# Mutating an antibody Fv against a DUF2492 family protein

The target is a DUF2492 family protein from Vibrionaceae: MKQDIHGHVVLNILIDSKEPLPRAQLEEKIESEFGSEVCFHTCSQQDLTLAELLDFLLSKKKIVATEEGLTANPERMCHH

The starting Fv, numbered sequentially along each chain, is: VH: EVQLVQSGAEVKKPGSSVKVSCKASGGTFRYSEISWVRQAPGQGLEWMGGIFVLFGTTNYAQKFQGRVTITADESTSTAYMELSSLRSEDTAVYYCAREDLASREDGYSWGQGTLVTVSS VL: NFMLTQPHSVSESPGKTVTISCTRSSGSDDDEDLYWYQQRPGSAPTTVIYRYDKRASGVPDRFSGSIDSSSNSASLTISGLKTEDEADYYCQSDDDYGRHSVFGGGTKLTVL

Folding the sequences together gives this model.
């Protein structure tokens, strides 16, 4: 059965990481928890692959890419 | 079809603590976001905090920071909310609500509520 | 650190249409979840709308949700009003990361 995972799960993995998480490690965590048959949704988006979800989150500036990997956007976290 | 059953009503003295339980049946508890919401008599709904069960990640409203603790036990599919240093203004009905983070359907399912009365 | 503002009360006759607004004080048109709940006297809330405009299971299609990003607002519209729709209605929205949440003050709907 294909799981349809809310993008908040990915955001919280990144928020809880003490350091930026390389994309391959994020993919590994997702596969380990949910298997290979997974898609993602957000409030407005459906049927995303992980790559498409990450592109969406980057476009909304909820996450940023660094040389060390992906991390939650600290500017948006400071406004909470 | 997820059902949330909360623990029974409690009467507490000022300065004490209360711990309310919320047992989920149906669905996959591990992928739950459990929120705790209270409603004082004649008042609106007030978010207290929540937990992402998968990671144990908790978040609390600033008003309750330092007084509220939210936990979850996957082995019993039960979430808990403990509120300490109780005062009379903490008299309210306390609700748990659950959203399935591994489904694009459904909003929150709500527990039946737990009345906590704080009186001297 | 944001607020959701709803009218304190609205009223309308059976068979008519009512719209309840929910306006965010600050923030953005980011992809945050927004919910609408119905609460009848003495009962727990029940979900009417999730993800801005999706009806929860069992909710009649005369209930609908909409969003106006230009005014930072969302609306719950109830057409064909029935006396059983008389209840308190709350909106709820999350912050950018889905970690903190806020409820609106609630709207009492009276069906005259």
């Amino acid at each position: 059965m294909k799981q349809d995972i809310h993008g908040h799960v990915v955001l919280n993995i990144l928020i809880d990481s003490k350091e930026p998480l390389p994309r391959a490690q994020l993919e590994e965590k997702i596969e380990s928890e949910f298997g290979s048959e997974v898609c993602f949704h957000t409030c407005s988006q459906q049927d995303l692959t992980l790559a498409e979800l990450l592109d969406f989150l980057l476009s909304k500036k909820k996450i940023v890419a660094t040389e060390e990997g992906l991390t939650a956007n600290p500017e948006r976290m400071c406004h909470h | 079809e997820v059902q949330l059953v909360q623990s029974g009503a409690e009467v507490k003295k000022p300065g004490s603590s209360v711990k309310v339980s919320c047992k989920a049946s149906g669905g996959t508890f591990r992928y739950s976001e459990i929120s705790w919401v209270r409603q004082a008599p004649g008042q609106g709904l007030e978010w207290m905090g929540g937990i992402f069960v998968l990671f144990g990640t908790t978040n609390y409203a600033q008003k309750f920071q330092g007084r509220v603790t939210i936990t979850a036990d996957e082995s019993t599919s039960t979430a808990y909310m403990e509120l300490s240093s109780l005062r009379s203004e903490d008299t309210a009905v306390y609700y748990c609500a659950r959203e399935d983070l591994a489904s694009r359907e459904d909003g929150y399912s709500w527990g039946q509520g737990t009345l906590v009365t704080v009186s001297s | 650190n944001f607020m959701l503002t709803q009218p304190h009360s609205v009223s309308e006759s059976p068979g008519k249409t009512v719209t309840i607004s929910c306006t965010r004080s600050s923030g953005s048109d980011d992809d945050e979840d927004l919910y609408w709940y119905q609460q009848r006297p003495g009962s727990a809330p029940t979900t009417v709308i999730y993800r801005y405009d999706k009806r929860a299971s069992g909710v009649p299609d005369r209930f609908s949700g909409s969003i106006d990003s230009s005014s930072n607002s969302a609306s719950l519209t109830i057409s064909g009003l029935k006396t059983e729709d008389e209840a308190d209605y709350y909106c709820q929205s999350d912050d950018d990361y889905g970690r903190h949440s806020v409820f609106g003050g609630g709207t009492k709907l009276t069906v005259l």

All structures and binding outcomes here are computational predictions, not assay results.

## Light-chain Y97M

Light-chain Y97M is strongly disfavored by the calculation. The starting tyrosine lies against target L11, I15, R76, M77 and H80 and hydrogen-bonds to the backbone of target N73. With methionine, the Fv cannot be placed reliably, suggesting that a flexible side chain is a poor substitute for a ring on this largely nonpolar patch.

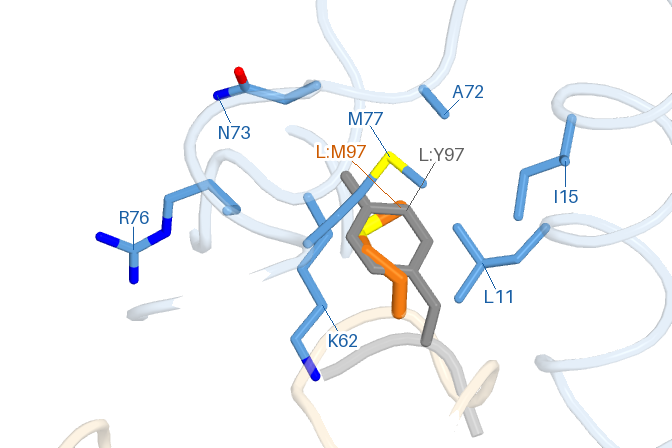
Light-chain Y97M is shown with the old side chain gray, the new one orange, and target residues including L11, I15 and M77 blue. In every panel, a dashed line is a polar contact in that particular model; the text counts only contacts that most of the models share.

## Light-chain D33E

Light-chain D33E is predicted to stabilize the complex and is carried forward. Glutamate keeps the hydrogen bond to target H6 and adds packing against H6 and C43. Its extra methylene probably improves the fit while preserving the charge.

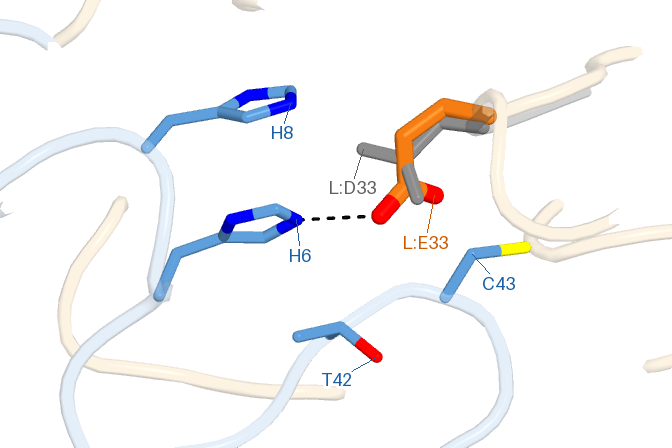
Light-chain D33E is shown with target H6, H8, T42 and C43.

## Heavy-chain L54G and S103D, light-chain R99K

This candidate is far inferior by the score to the best design so far. Previously, heavy-chain L54 touches target E33 and F34, the heavy-chain S103 backbone bonds to target H41, and light-chain R99 engages target N12, I15 and D16. Glycine removes a packing surface and lysine offers fewer hydrogen bonds than arginine, but no dependable structure emerges to separate these effects.

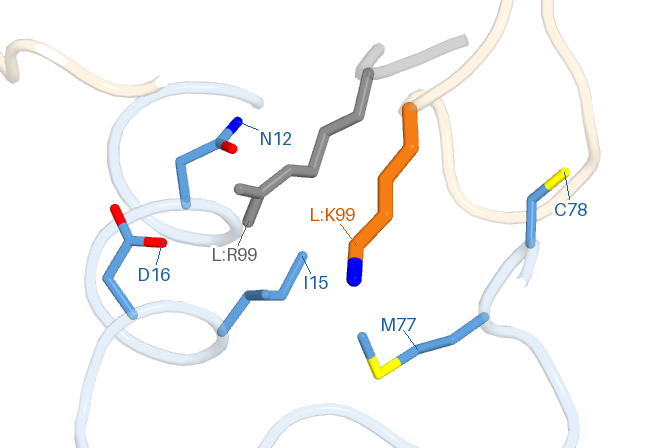
Light-chain R99K, overlaid on the earlier pose, appears near target N12, I15 and D16.

## Heavy-chain F55K, light-chain D96Q

The pair is predicted to be highly deleterious, and its binding geometry is uncertain. Heavy-chain F55 normally covers the nonpolar target residues V9 and I13, where a charge is probably unwelcome. Light-chain D96Q also removes the charge that pairs with target R76.

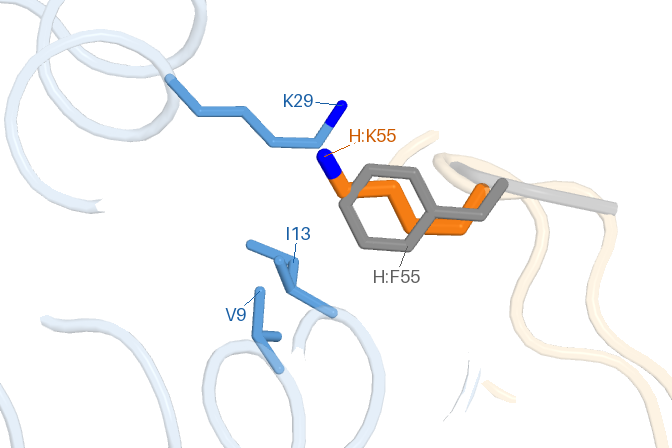
Heavy-chain F55K, overlaid on the earlier pose, appears with target V9, I13 and K29.

## Heavy-chain R104S, light-chain Y97W

The calculation disfavors these mutations. Heavy-chain S104 replaces a salt bridge to target D4 with a hydrogen bond and no longer reaches target Q46. Light-chain W97 still covers the nonpolar patch, but bonds to the target backbone at R76 instead of K62 and N73. Either change could be responsible.

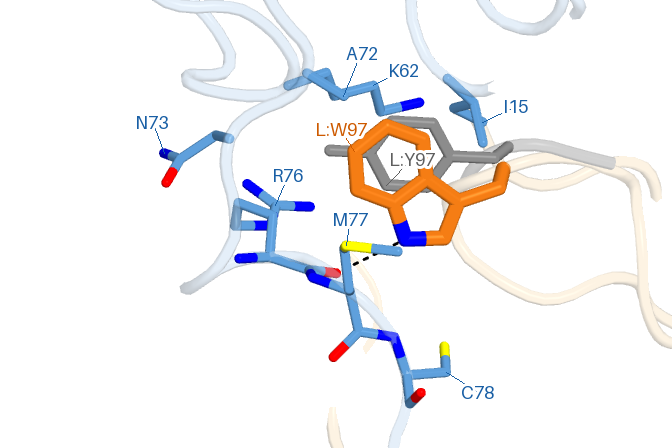
Light-chain Y97W is shown among target I15, K62, N73, R76 and M77.

## Heavy-chain F55A, light-chain R99Y

Together these mutations are predicted to destabilize the complex greatly, and no trustworthy pose results. Alanine is probably too small to replace heavy-chain F55 against target V9 and I13, while tyrosine cannot reproduce the salt bridge from light-chain R99 to target D16.

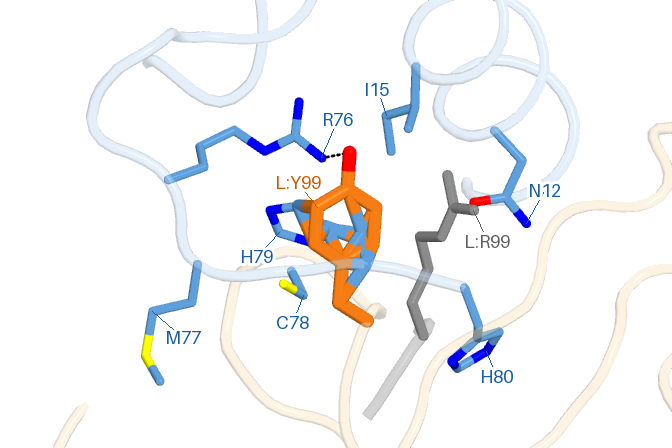
Light-chain R99Y is shown with target N12, I15 and R76 through H80.

## Light-chain E33N, D96I and G98L

This candidate is inferior by the score. In the light chain, N33 loses the contacts with target H6 and C43, I96 trades the salt bridge to target R76 for packing along the helix from H8 to I15, and L98 meets target H79. The Fv shifts, and heavy-chain R104 loses its salt bridge to target D4. The new nonpolar contacts apparently do not repay the lost polar ones.

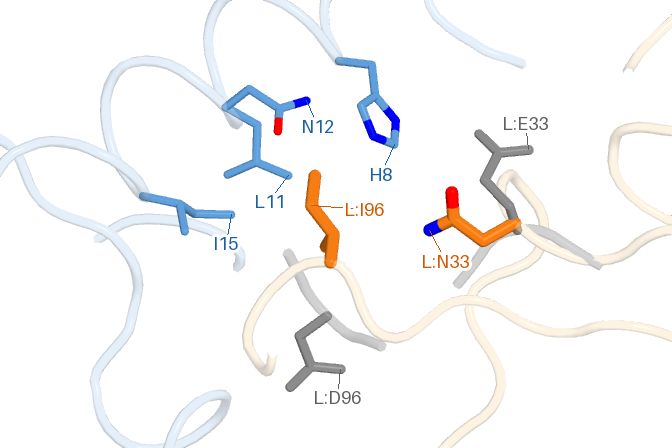
Light-chain D96I and E33N appear with target H8, L11, N12 and I15, the old binder overlaid on the new pose.

## Heavy-chain Y31T, light-chain D31Y and Y97L

The calculation strongly disfavors this combination and leaves its placement unresolved. Three sites change at once: heavy-chain Y31 contacts target E33 and F34, light-chain D31 makes polar contacts with target T42 through S44 and K62, and light-chain Y97 covers the nonpolar patch. Losing that last ring echoes the methionine result, although the cause is not isolated.

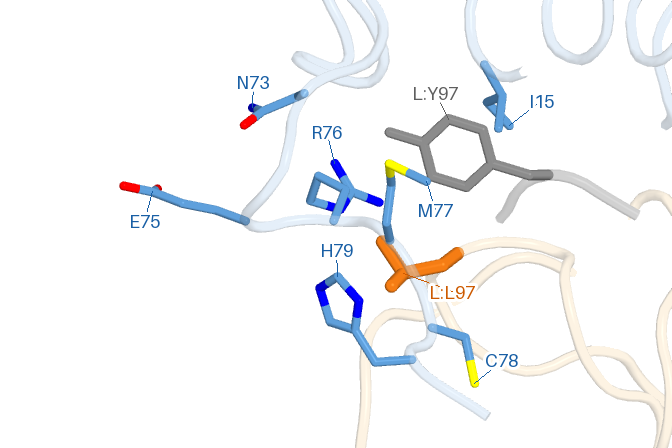
Light-chain Y97L, overlaid on the earlier pose, appears near target I15, N73, R76 and M77.

## Heavy-chain E99R and S103T

These CDR-H3 mutations are predicted to be beneficial, and both are kept. Heavy-chain E99 has no persistent target contact, whereas the longer arginine hydrogen-bonds to target H8. At heavy-chain position 103, a backbone bond to target H41 gives way to one with the backbone of target D4. Threonine's preference for extended conformations may suit this pairing with a target strand.

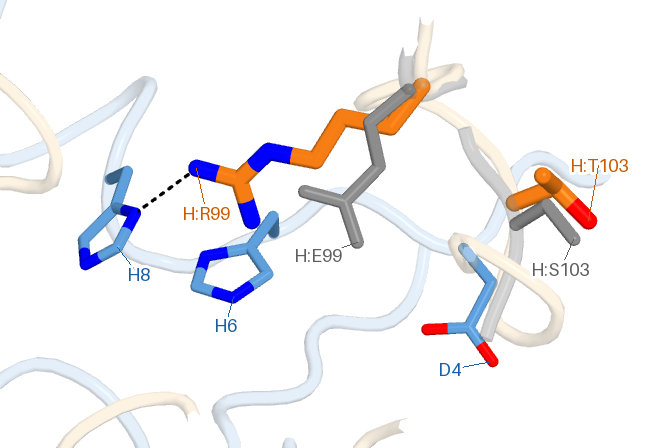
Heavy-chain S103T and E99R are shown with target D4, H6 and H8.

## Light-chain D31A, R51A and G98R

This set is predicted to destabilize the complex. Light-chain A31 loses the hydrogen bonds to target T42 and S44 and the salt bridge to K62. Light-chain A51 still touches target C43 but gives up its hydrogen bonds along that segment, and light-chain R98 finds no lasting partner. Stripping these polar contacts is a likely cost.

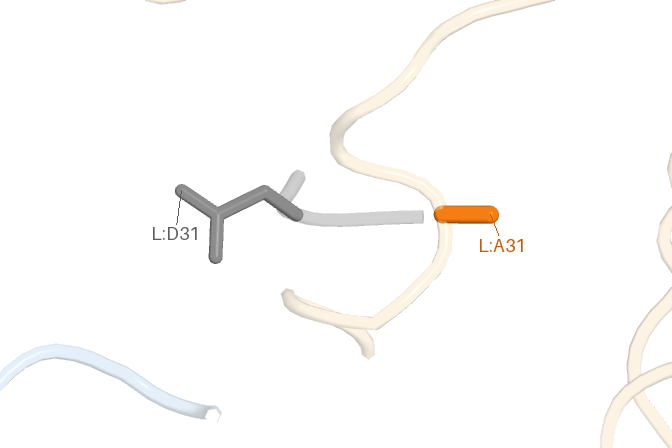
Light-chain D31A appears with the old binder overlaid on the new pose and no target residue close enough to draw.

## Light-chain D29S, R51Q and D96E

The candidate is inferior by the score to the best design so far. Light-chain S29 loses salt bridges to target K62 and R76, and light-chain Q51 only grazes the target segment from H41 to Q46, where arginine forms hydrogen bonds. Light-chain E96 retains the bridge to target R76, so the other mutations seem likelier causes.

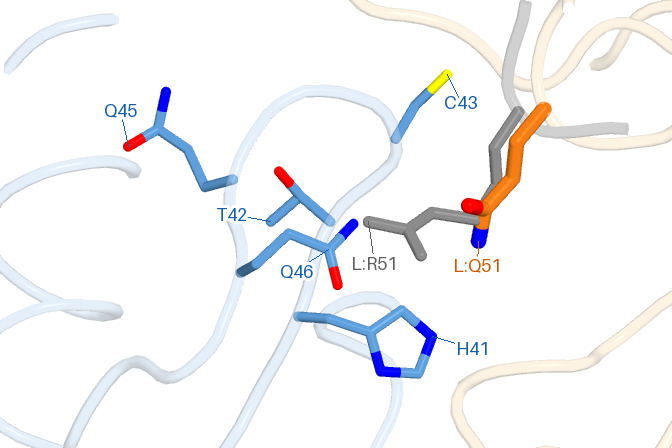
Light-chain R51Q is shown with target H41, T42, C43, Q45 and Q46.

## Heavy-chain Y31K, light-chain Y97F

This pair is predicted to be severely deleterious. Heavy-chain K31 stays against target F34 and bonds to Q3, but loses tyrosine's hydrogen bonds and packing with target E33. Light-chain F97 keeps the nonpolar contacts but, lacking a hydroxyl, loses the bonds to the target backbone at K62 and N73. This candidate alone cannot tell us which loss matters more.

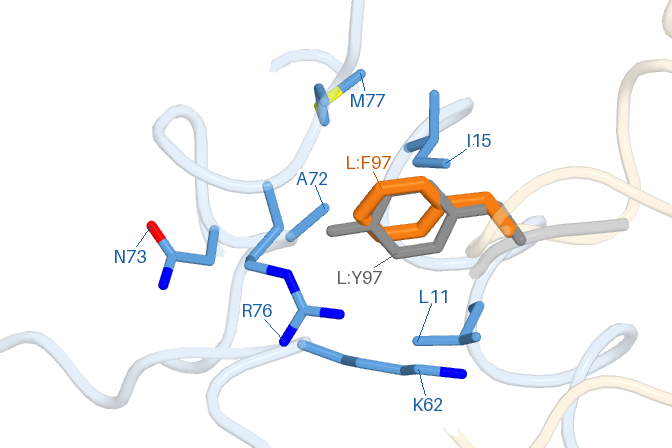
Light-chain Y97F is shown among target L11, I15, K62, N73 and M77.

## Heavy-chain F55L, light-chain Y97F and H100Y

The calculation favors this candidate, which becomes the best design so far. Heavy-chain L55 gives up target V9 but preserves packing with N12 and I13. Light-chain F97 covers its patch and also touches target K62 and A72, while light-chain Y100 rests against target H80 without histidine's hydrogen bond.

No single mutation can take the credit. However, the hydroxyl at light-chain position 97 is dispensable here, which points to heavy-chain Y31K as the likelier problem in the preceding candidate.

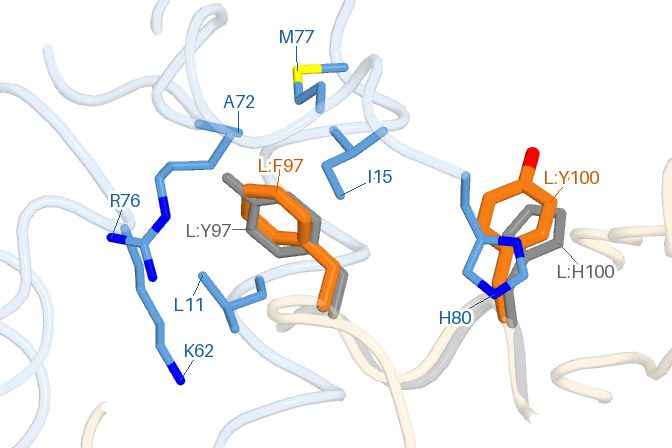
Light-chain Y97F and H100Y are shown with target L11, I15, A72, M77 and H80.

## Light-chain Y52H and D94E

These mutations are predicted to be neutral and are not adopted. Light-chain H52 lies against target C43 as tyrosine does, and either acid at light-chain position 94 only brushes target H8. Each replacement appears to preserve its predecessor's modest role.

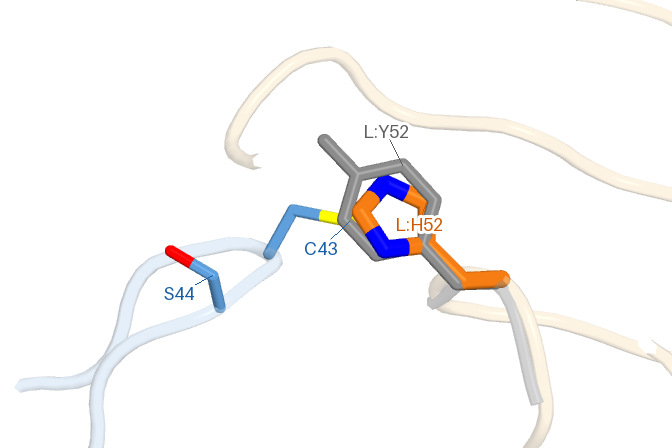
Light-chain Y52H is shown beside target C43 and S44.

## Heavy-chain R104P, light-chain E33D and D96S

This combination is far inferior by the score. Heavy-chain P104 loses salt bridges to target D4 and D47 and may constrain CDR-H3. Light-chain D33 reverses the earlier beneficial extension and no longer reaches target C43, while light-chain S96 loses the salt bridge to target R76. These costs may accumulate.

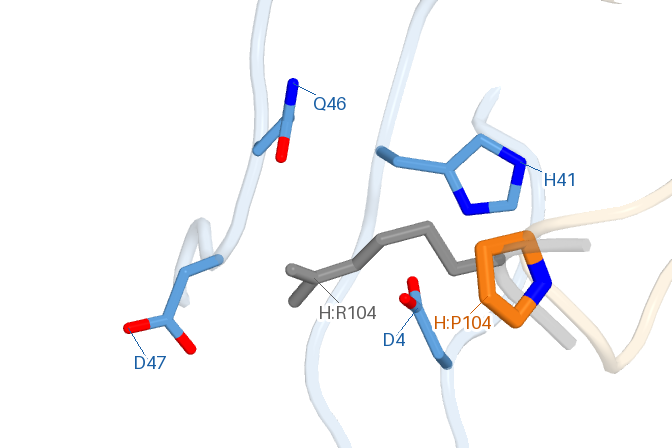
Heavy-chain R104P is shown with target D4, H41, Q46 and D47.

## Light-chain D53N

Light-chain D53N is predicted to be neutral, leaving the best design so far unchanged. Neither residue at this CDR-L2 position makes sustained contact with the target, which probably explains why removing the charge matters little.

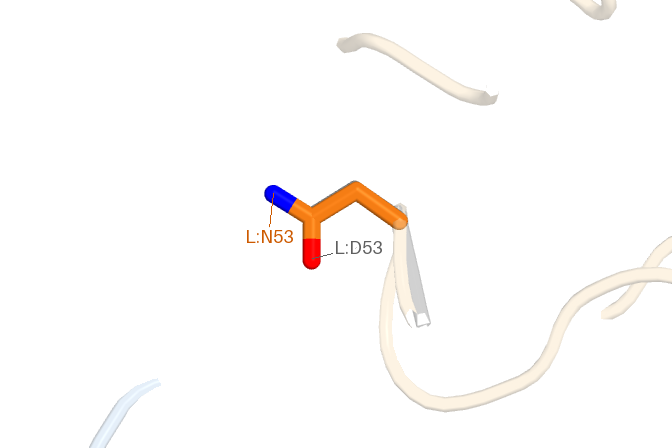
Light-chain D53N is shown with no target residue near enough to draw.

## Heavy-chain R104Y, light-chain S28L and Y52H

These mutations are predicted to stabilize the complex and are retained. Heavy-chain Y104 gives up the salt bridges to target D4 and D47, but lies against D4, H41 and Q46 and hydrogen-bonds to Q46. Light-chain position 28 still lacks a steady contact, and light-chain H52 maintains contact with target C43. Elsewhere, heavy-chain A102 gains a backbone bond to target D4, and light-chain D29 a salt bridge to target K60. The new ring is a plausible contributor, though it is not tested alone.

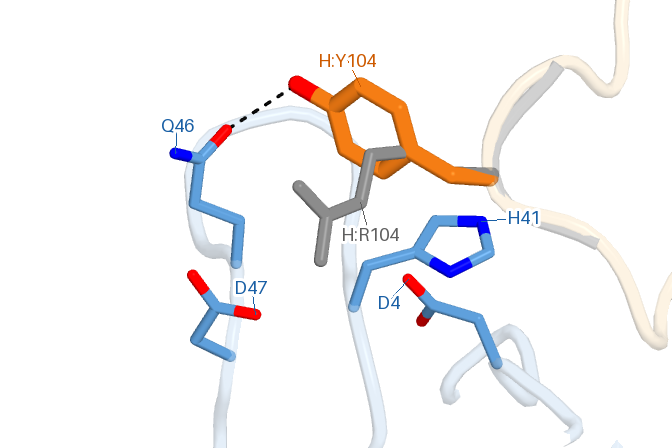
Heavy-chain R104Y is shown with target D4, H41, Q46 and D47.

## The resulting design

The last candidate is the best overall and is far superior to the start by the score. It carries heavy-chain F55L, E99R, S103T and R104Y, with light-chain S28L, D33E, Y52H, Y97F and H100Y.

Its sequence is: VH: EVQLVQSGAEVKKPGSSVKVSCKASGGTFRYSEISWVRQAPGQGLEWMGGIFVLLGTTNYAQKFQGRVTITADESTSTAYMELSSLRSEDTAVYYCARRDLATYEDGYSWGQGTLVTVSS VL: NFMLTQPHSVSESPGKTVTISCTRSSGLDDDEELYWYQQRPGSAPTTVIYRHDKRASGVPDRFSGSIDSSSNSASLTISGLKTEDEADYYCQSDDDFGRYSVFGGGTKLTVL

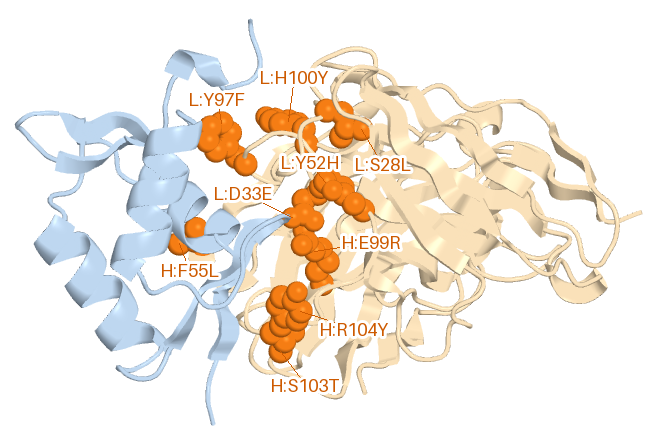
The final complex shows the target in pale blue, the binder in pale orange and the mutated side chains as orange spheres.

## What the predictions favor against this target

The predictions favor an aromatic ring at light-chain position 97, against target L11, I15 and M77. Tyrosine or phenylalanine can serve, whereas methionine is strongly disfavored, and leucine and tryptophan appear only in inferior combinations.

They also favor light-chain acids. Glutamate at position 33, reaching target H6 and C43, is the only improvement shown in isolation. Combined mutations support keeping light-chain D31 against target T42 through S44, and light-chain D29 and D96 near the basic target residues K60, K62 and R76. They likewise support light-chain R51 beside target C43 and light-chain R99 beside target N12.

In the heavy chain, the preferred design has Y31 against target E33 and F34, a sizable nonpolar residue at position 55 against target I13, and backbone pairing from positions 101 to 103 with target D4 and H6. Heavy-chain R99 and T103 are favored together, and position 104 appears to suit a large hydrogen-bonding side chain such as tyrosine or arginine.

Mostly on the evidence of combined mutations, the predictions argue against lysine at heavy-chain 31 or 55, alanine at heavy-chain 55, serine or proline at heavy-chain 104, and neutralizing the light-chain acids that engage the target.